Mutational analysis of a minibinder against an Idiomarinaceae toxin

A phenylalanine on a strand of the target, a toxin from Idiomarinaceae, lies in a largely hydrophobic site that also takes in a loop and the C-terminal tail. The starting design against this site is an 88-residue minibinder with three helices. All structures and effects described here are predictions from modelling, and none has been checked by experiment.

Target sequence: MRIKISPLAKNDIKAIARYTEQRWGRSKRQSYLKALDSRIMQLADFPESGVACDEILPNYRKLSFNQHLIFYRRLNVESLLIVRILHQSMDVKL

Starting binder sequence: SKEIEDGVKLFTMLLKLYRMLQLLRRMIKEGAPKKLIEKLIRMIEKLIKDIKKEIKKAVISPFDRRAPERALEKAMETFKELKKAAAQ

A model of the two together, with the target as the first chain:
């Protein structure tokens, strides 16, 4: 199974990298991103390991990784699309 | 591709709607100030309008278009129930 990353998810990863480096420095950013990449690569082997989120849309799944949720779906028989990677406490700002 | 990008955008908007409805339900249950509840209601109304526009303009497979329409319909039903609860 191949992993494709949406443009918005690529931007999410960049934002996570910037935030992690600002808060904990370059070494922690590098280890966090390496761990995130490893978890995403594991989805290629186990595409059904996430939880269905049919309340949003059918065929989408979410997977917890530390403080983030990885949203993904099958794009076709050979590939998964990483849709978004969002903080699990995505607050609505009033 | 444009189809992939539009699908991701639409999923993101529906996820936001779902989270805002959950927040509205919690605020009503916990007795949040009416002014804050009303502000959230207005934000949800705007988001619903924006989702309707996105569904119409998005490049979506004809067979896939019905799913986001049904998801929005269900969210609007939940919203109607929550607005009724907030008025009581």
């Amino acid at each position: 199974m191949r992993i494709k990353i949406s443009p918005l998810a690529k931007n999410d990863i960049k934002a996570i990298a910037r935030y992690t480096e600002q808060r904990w420095g370059r070494s922690k950013r590098q280890s966090y991103l390496k761990a995130l990449d490893s978890r995403i690569m594991q989805l290629a082997d186990f595409p059904e390991s996430g939880v269905a989120c049919d309340e949003i849309l059918p065929n989408y799944r979410k997977l917890s990784f530390n403080q983030h949720l990885i949203f993904y779906r099958r794009l076709n028989v050979e590939s998964l699309l990483i849709v978004r990677i969002l903080h699990q406490s995505m607050d609505v700002k009033l | 591709s444009k189809e992939i990008e539009d699908g991701v955008k639409l999923f993101t908007m529906l996820l936001k709607l779902y989270r805002m409805l959950q927040l509205l339900r919690r605020m009503i249950k916990e007795g949040a100030p009416k002014k804050l509840i009303e502000k959230l209601i207005r934000m949800i109304e705007k988001l619903i309008k924006d989702i309707k526009k996105e569904i119409k303009k998005a490049v979506i497979s004809p067979f896939d278009r019905r799913a986001p329409e049904r998801a929005l319909e269900k969210a609007m039903e939940t919203f109607k129930e929550l607005k009724k609860a907030a008025a009581q």

Each mutant is compared with its parent, the best design up to that point, and a mutation is carried forward only where stated.

The first mutation is Pro68 to Gln, in binder helix 3, where the proline rests against target Leu57. Predicted binding is essentially unchanged. The glutamine keeps the Leu57 contact, and binder Asp64 gains a salt bridge to target Arg73, but binder Phe11 and Leu15 lose some packing against the loop. These changes may offset one another.

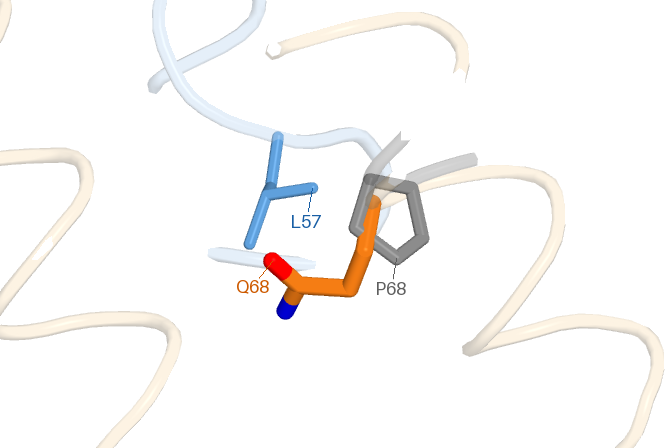
Pro68 to Gln beside target Leu57, with the old side chain in gray, the new one in orange and the target residue in blue. Throughout, dashed lines are the polar contacts of just the one model drawn; a bond that most other predictions lack is treated as absent in the text.

Phe11 to Tyr adds a hydroxyl to a ring on binder helix 1 that sits among target Cys53, Ile56, Leu57, Tyr60, Phe71 and Val83. The mutant is predicted to bind far worse. It cannot be placed reliably on the target, perhaps because this hydrophobic pocket offers the hydroxyl no suitable partner.

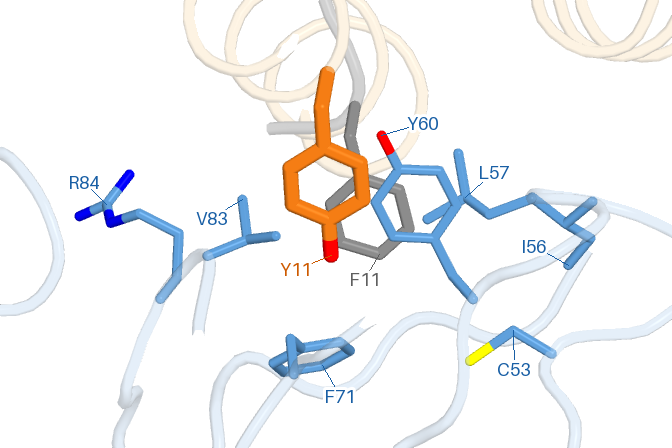
Phe11 to Tyr, with target residues including Ile56, Tyr60, Phe71 and Val83.

Leu14 to Lys alters a residue one turn along the same helix, in contact with target Leu57. The result is a large predicted loss. The lysine reaches both Ile56 and Leu57 of the target, while binder Phe11 loses target Cys53. The likely cost is that of holding a charge against nonpolar side chains.

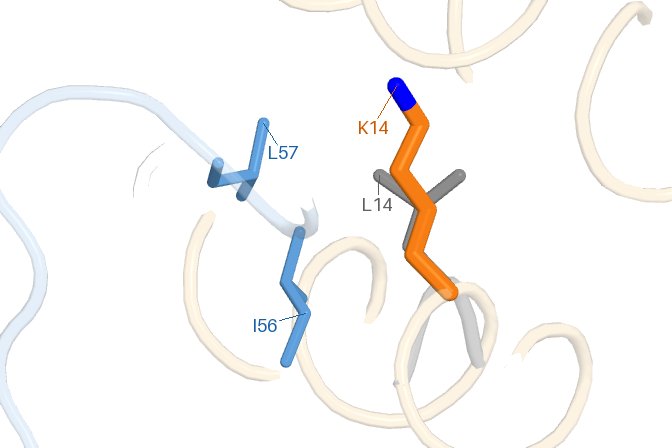
Leu14 to Lys, with target Ile56 and Leu57.

Phe11 to Ile puts a branched aliphatic side chain in place of the binder ring that meets target Tyr60, Phe71 and their neighbours. The modelled interface deteriorates sharply, and no dependable bound arrangement emerges. Hydrophobicity alone seems insufficient, as isoleucine lacks the reach and flat face of the ring.

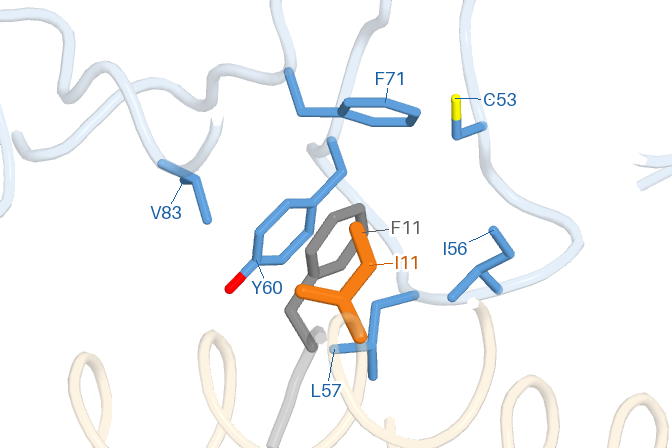
Phe11 to Ile, with target residues including Ile56, Leu57, Tyr60 and Phe71.

Thr12 to Gln lengthens a polar side chain on binder helix 1 that hydrogen-bonds to target Arg84. This is predicted to diminish binding greatly. The glutamine lies against target Leu8, Val83 and Arg84 and bonds to the Val83 backbone instead. The binder shifts, and its Val8 leaves target Leu8 and Val83, suggesting that the longer side chain does not fit the original arrangement.

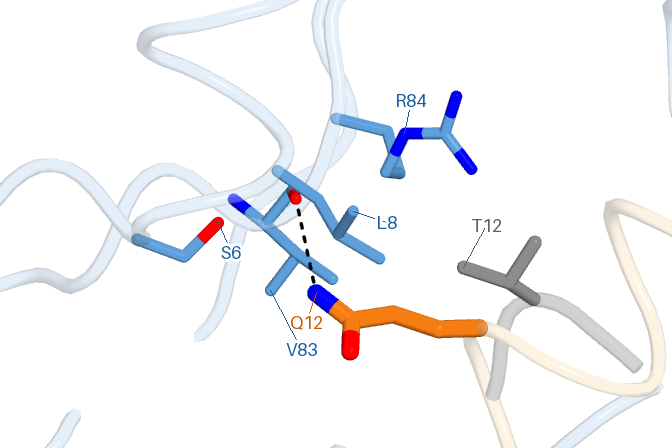
Thr12 to Gln, with target Ser6, Leu8, Val83 and Arg84.

Leu15 to Phe enlarges a residue of binder helix 1 that touches target Ile56, Phe71 and Met90. The mutant is a poorer predicted binder. The ring keeps Ile56 and Phe71 but trades Met90 for target Leu86, and binder Arg19 also loses Met90. A rigid ring may suit the space beside the tail less well than leucine does.

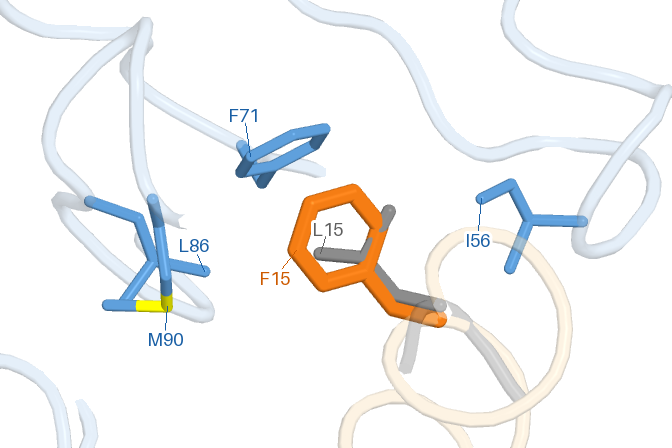
Leu15 to Phe, with target Ile56, Phe71, Leu86 and Met90.

Phe11 to Gln exchanges the binder ring in the pocket around target Phe71 for an amide. Predicted binding falls steeply, and the position of the binder becomes uncertain. Glutamine probably both underfills the pocket and brings polar atoms into nonpolar surroundings.

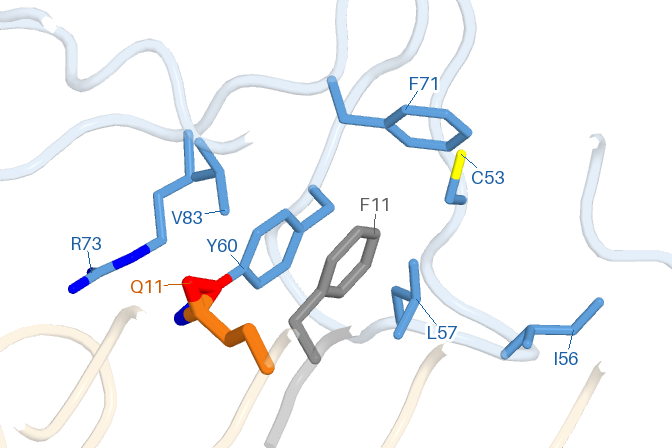
Phe11 to Gln, with target residues including Leu57, Tyr60, Phe71 and Val83.

Val8 to Trp introduces a large ring where binder helix 1 meets target Ser6, Leu8 and Val83. A large predicted loss follows. The tryptophan contacts target Phe71, Val83, Arg84, Leu86 and Leu94, but the binder moves, separating its Phe11 from Val83 and breaking the bond from its Thr12 to Arg84. The ring appears too bulky for the space the valine occupies.

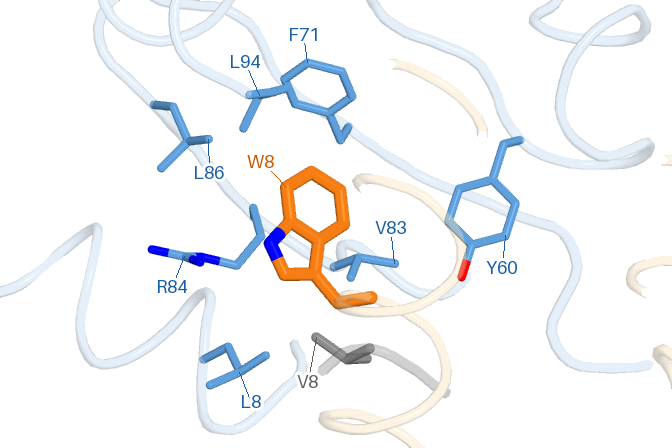
Val8 to Trp, with target residues including Leu8, Phe71, Val83, Arg84 and Leu86.

Ala75 to Lys changes a position on binder helix 3 that has no consistent contact with the target. The mutant is predicted to bind better and becomes the parent. The lysine hydrogen-bonds to the backbone of target Glu55 and Ile56 and lies along Ile56. Its length probably lets the amino group reach the loop's carbonyl oxygens, adding an anchor that alanine cannot provide.

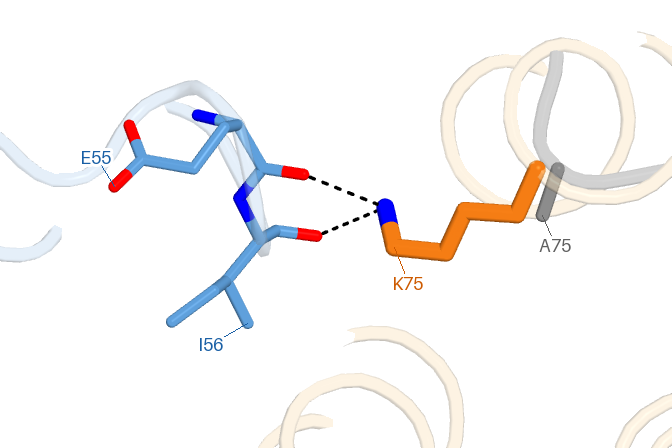
Ala75 to Lys, with target Glu55 and Ile56.

Pro68 to Val is made in the Lys75 parent, where the proline only grazes target Leu57. The modelled interface improves, and the design with both mutations becomes the parent. Valine settles against Leu57, and binder Asp64 forms a salt bridge to target Arg73. That bridge also appears with Gln68, without a predicted gain, so nonpolar packing is the likelier explanation, although the two mutants have different parents.

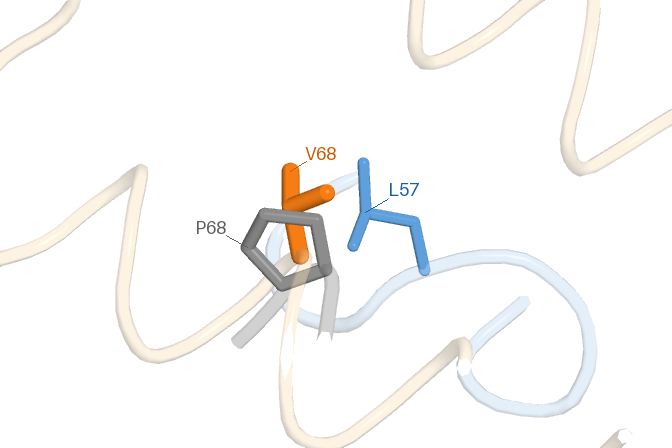
Pro68 to Val, with target Leu57.

Phe63 to Asn removes a ring on binder helix 3 that makes only marginal contact with target Asn59. Predicted binding stays about level. The asparagine has no lasting contact with the target, consistent with a peripheral position that contributes little.

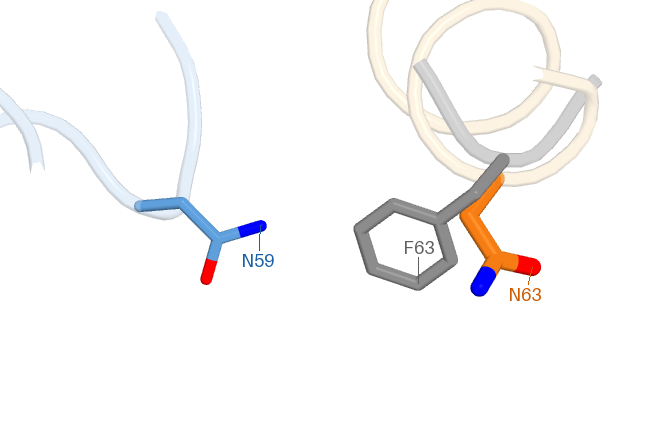
Phe63 to Asn, with target Asn59.

Phe11 to Trp enlarges the binder ring that, in this parent, contacts target Ile56, Leu57, Tyr60, Phe71 and Val83. The mutant is predicted to bind about as well as the parent. Tryptophan keeps these partners and adds target Arg84, while binder Leu15 loses Phe71 and binder Tyr18 loses Ile56. The pocket seems to accept a larger aromatic group at some expense to neighbouring contacts.

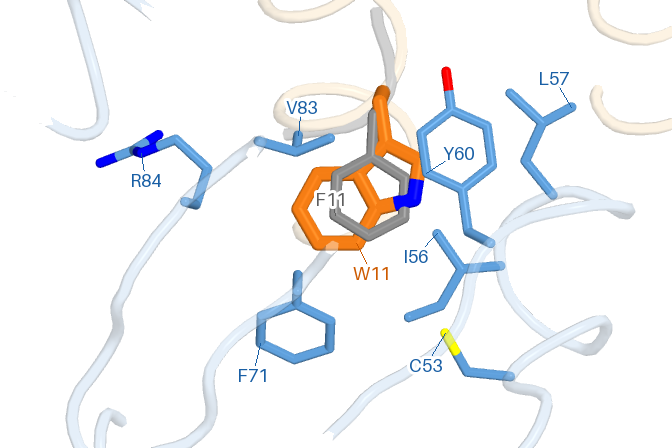
Phe11 to Trp, with target residues including Ile56, Tyr60, Phe71 and Arg84.

Phe11 to Tyr is now made alongside Val68 and Lys75, with the original ring in that same pocket. It is again predicted to diminish binding severely. This time the complex can be modelled, and tyrosine touches the same target residues as phenylalanine, so the contacts do not explain the loss. Burial of the hydroxyl is a more plausible cause than bulk alone, given that tryptophan is tolerated.

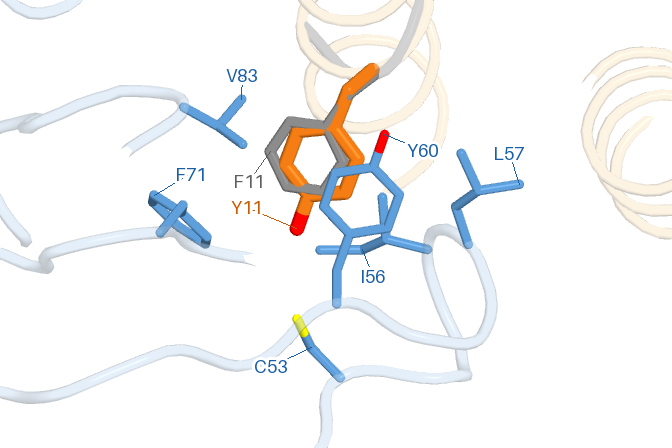
Phe11 to Tyr, with target Cys53, Ile56, Leu57, Tyr60, Phe71 and Val83.

Lys84 to Glu reverses a charge on binder helix 3, at a position with no regular target partner. There is no appreciable predicted change. The glutamate also stays clear of the target, which probably explains why the sign of the charge matters little.

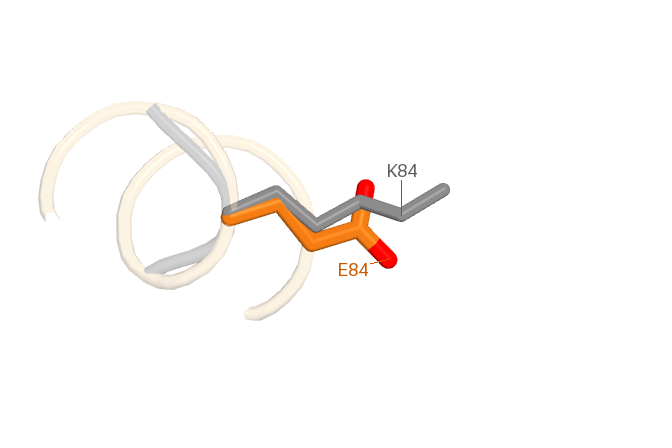
Lys84 to Glu, with no target residue near enough to be drawn.

Arg19 to Ala shortens a side chain on binder helix 1 that lies against target Met90. The predicted effect is about neutral. Alanine touches target Asp91 and binder Leu15 picks up Met90, while binder Leu23, Met27 and Lys39 lose interactions with target Val92 or Leu94. Contacts along the tail can apparently rearrange at little cost.

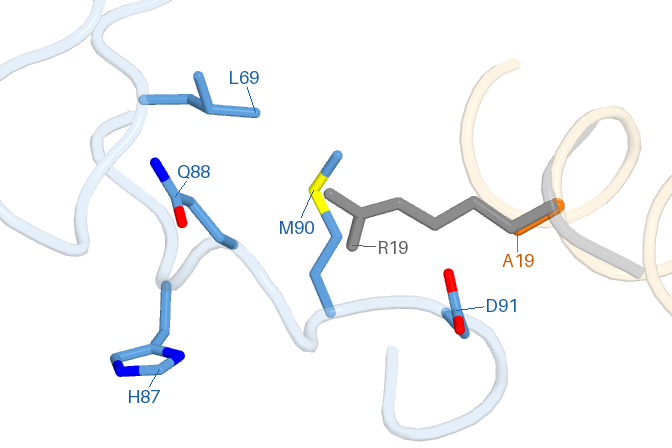
Arg19 to Ala, with target Leu69, His87, Gln88, Met90 and Asp91.

Arg19 to Gln places a neutral amide at the same contact with target Met90. Neither a clear gain nor a clear loss is predicted. Glutamine keeps the contact and hydrogen-bonds to the Met90 backbone, but binder Lys39 loses its bond to target Leu94, so one interaction may simply replace another.

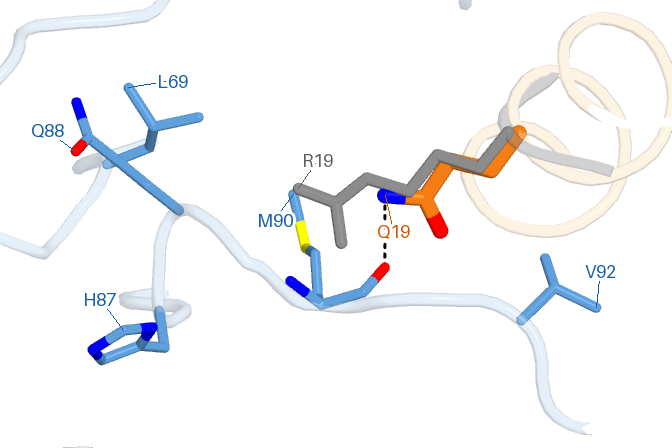
Arg19 to Gln, with target Leu69, His87, Gln88, Met90 and Val92.

Lys39 to Ala truncates a residue on binder helix 2 that leans on target Leu94 and hydrogen-bonds to its backbone. The mutant is a comparable predicted binder. Alanine makes no stable contact, and binder Met27 also loses Leu94. An interaction with the very end of the target chain is probably exposed and mobile, and so worth little.

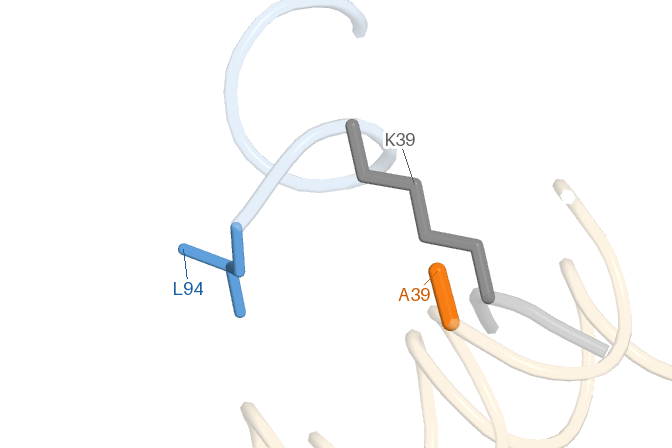
Lys39 to Ala, with target Leu94.

Val8 to Ala trims the binder residue that, in this parent, touches target Leu8, Val83 and Arg84. Predicted binding is much the same. Alanine only brushes target Ser6, Leu8 and Val83, while binder Ile4 gains Ser6 and binder Phe11 regains target Cys53. Taken with the tryptophan mutant, this suggests that binder position 8 tolerates a smaller side chain more readily than a much larger one.

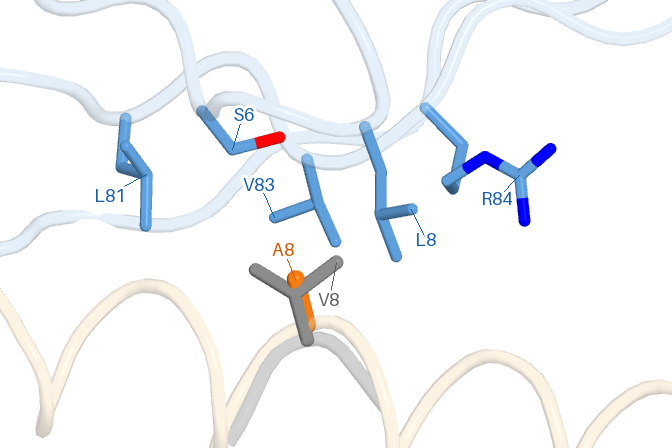
Val8 to Ala, with target Ser6, Leu8, Leu81, Val83 and Arg84.

The best design overall carries Ala75 to Lys and Pro68 to Val. It is predicted to bind far better than the starting design, and its interface is modelled with confidence.

Final binder sequence: SKEIEDGVKLFTMLLKLYRMLQLLRRMIKEGAPKKLIEKLIRMIEKLIKDIKKEIKKAVISPFDRRAVERALEKKMETFKELKKAAAQ

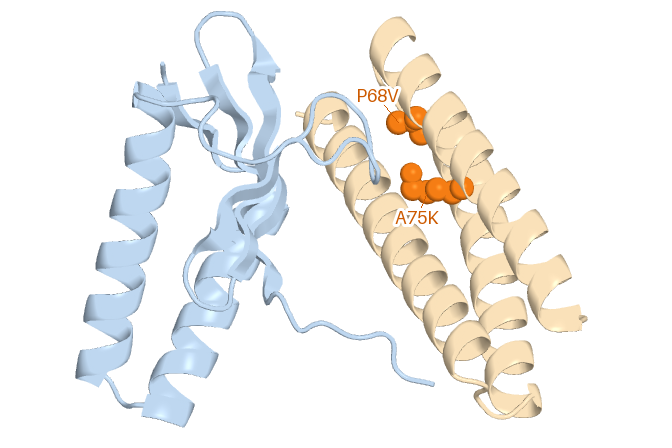
The whole final complex, with the target in pale blue, the binder in pale orange and the mutated side chains, Val68 and Lys75, as orange spheres.

The predictions favor a binder whose first helix places an aromatic ring in the pocket formed by target Ile56, Leu57, Tyr60, Phe71 and Val83. Phenylalanine or tryptophan serves at binder position 11, whereas tyrosine, isoleucine and glutamine bring large predicted losses. Around it, the preferred binder residues are a small nonpolar side chain at 8, threonine at 12 to bond with target Arg84, and leucines at 14 and 15. The changes to avoid are a bulky ring at 8 or 15, the longer glutamine at 12 and a positive charge at 14.

The predicted gains come from binder helix 3 engaging the target loop, with a compact hydrophobic residue at 68 against target Leu57 and a long hydrogen-bond donor at 75 reaching the backbone of target Glu55 and Ile56. Binder positions 19, 39, 63 and 84 tolerate the mutations examined, so the models favor preserving the hydrophobic core and securing the loop over adjusting the periphery.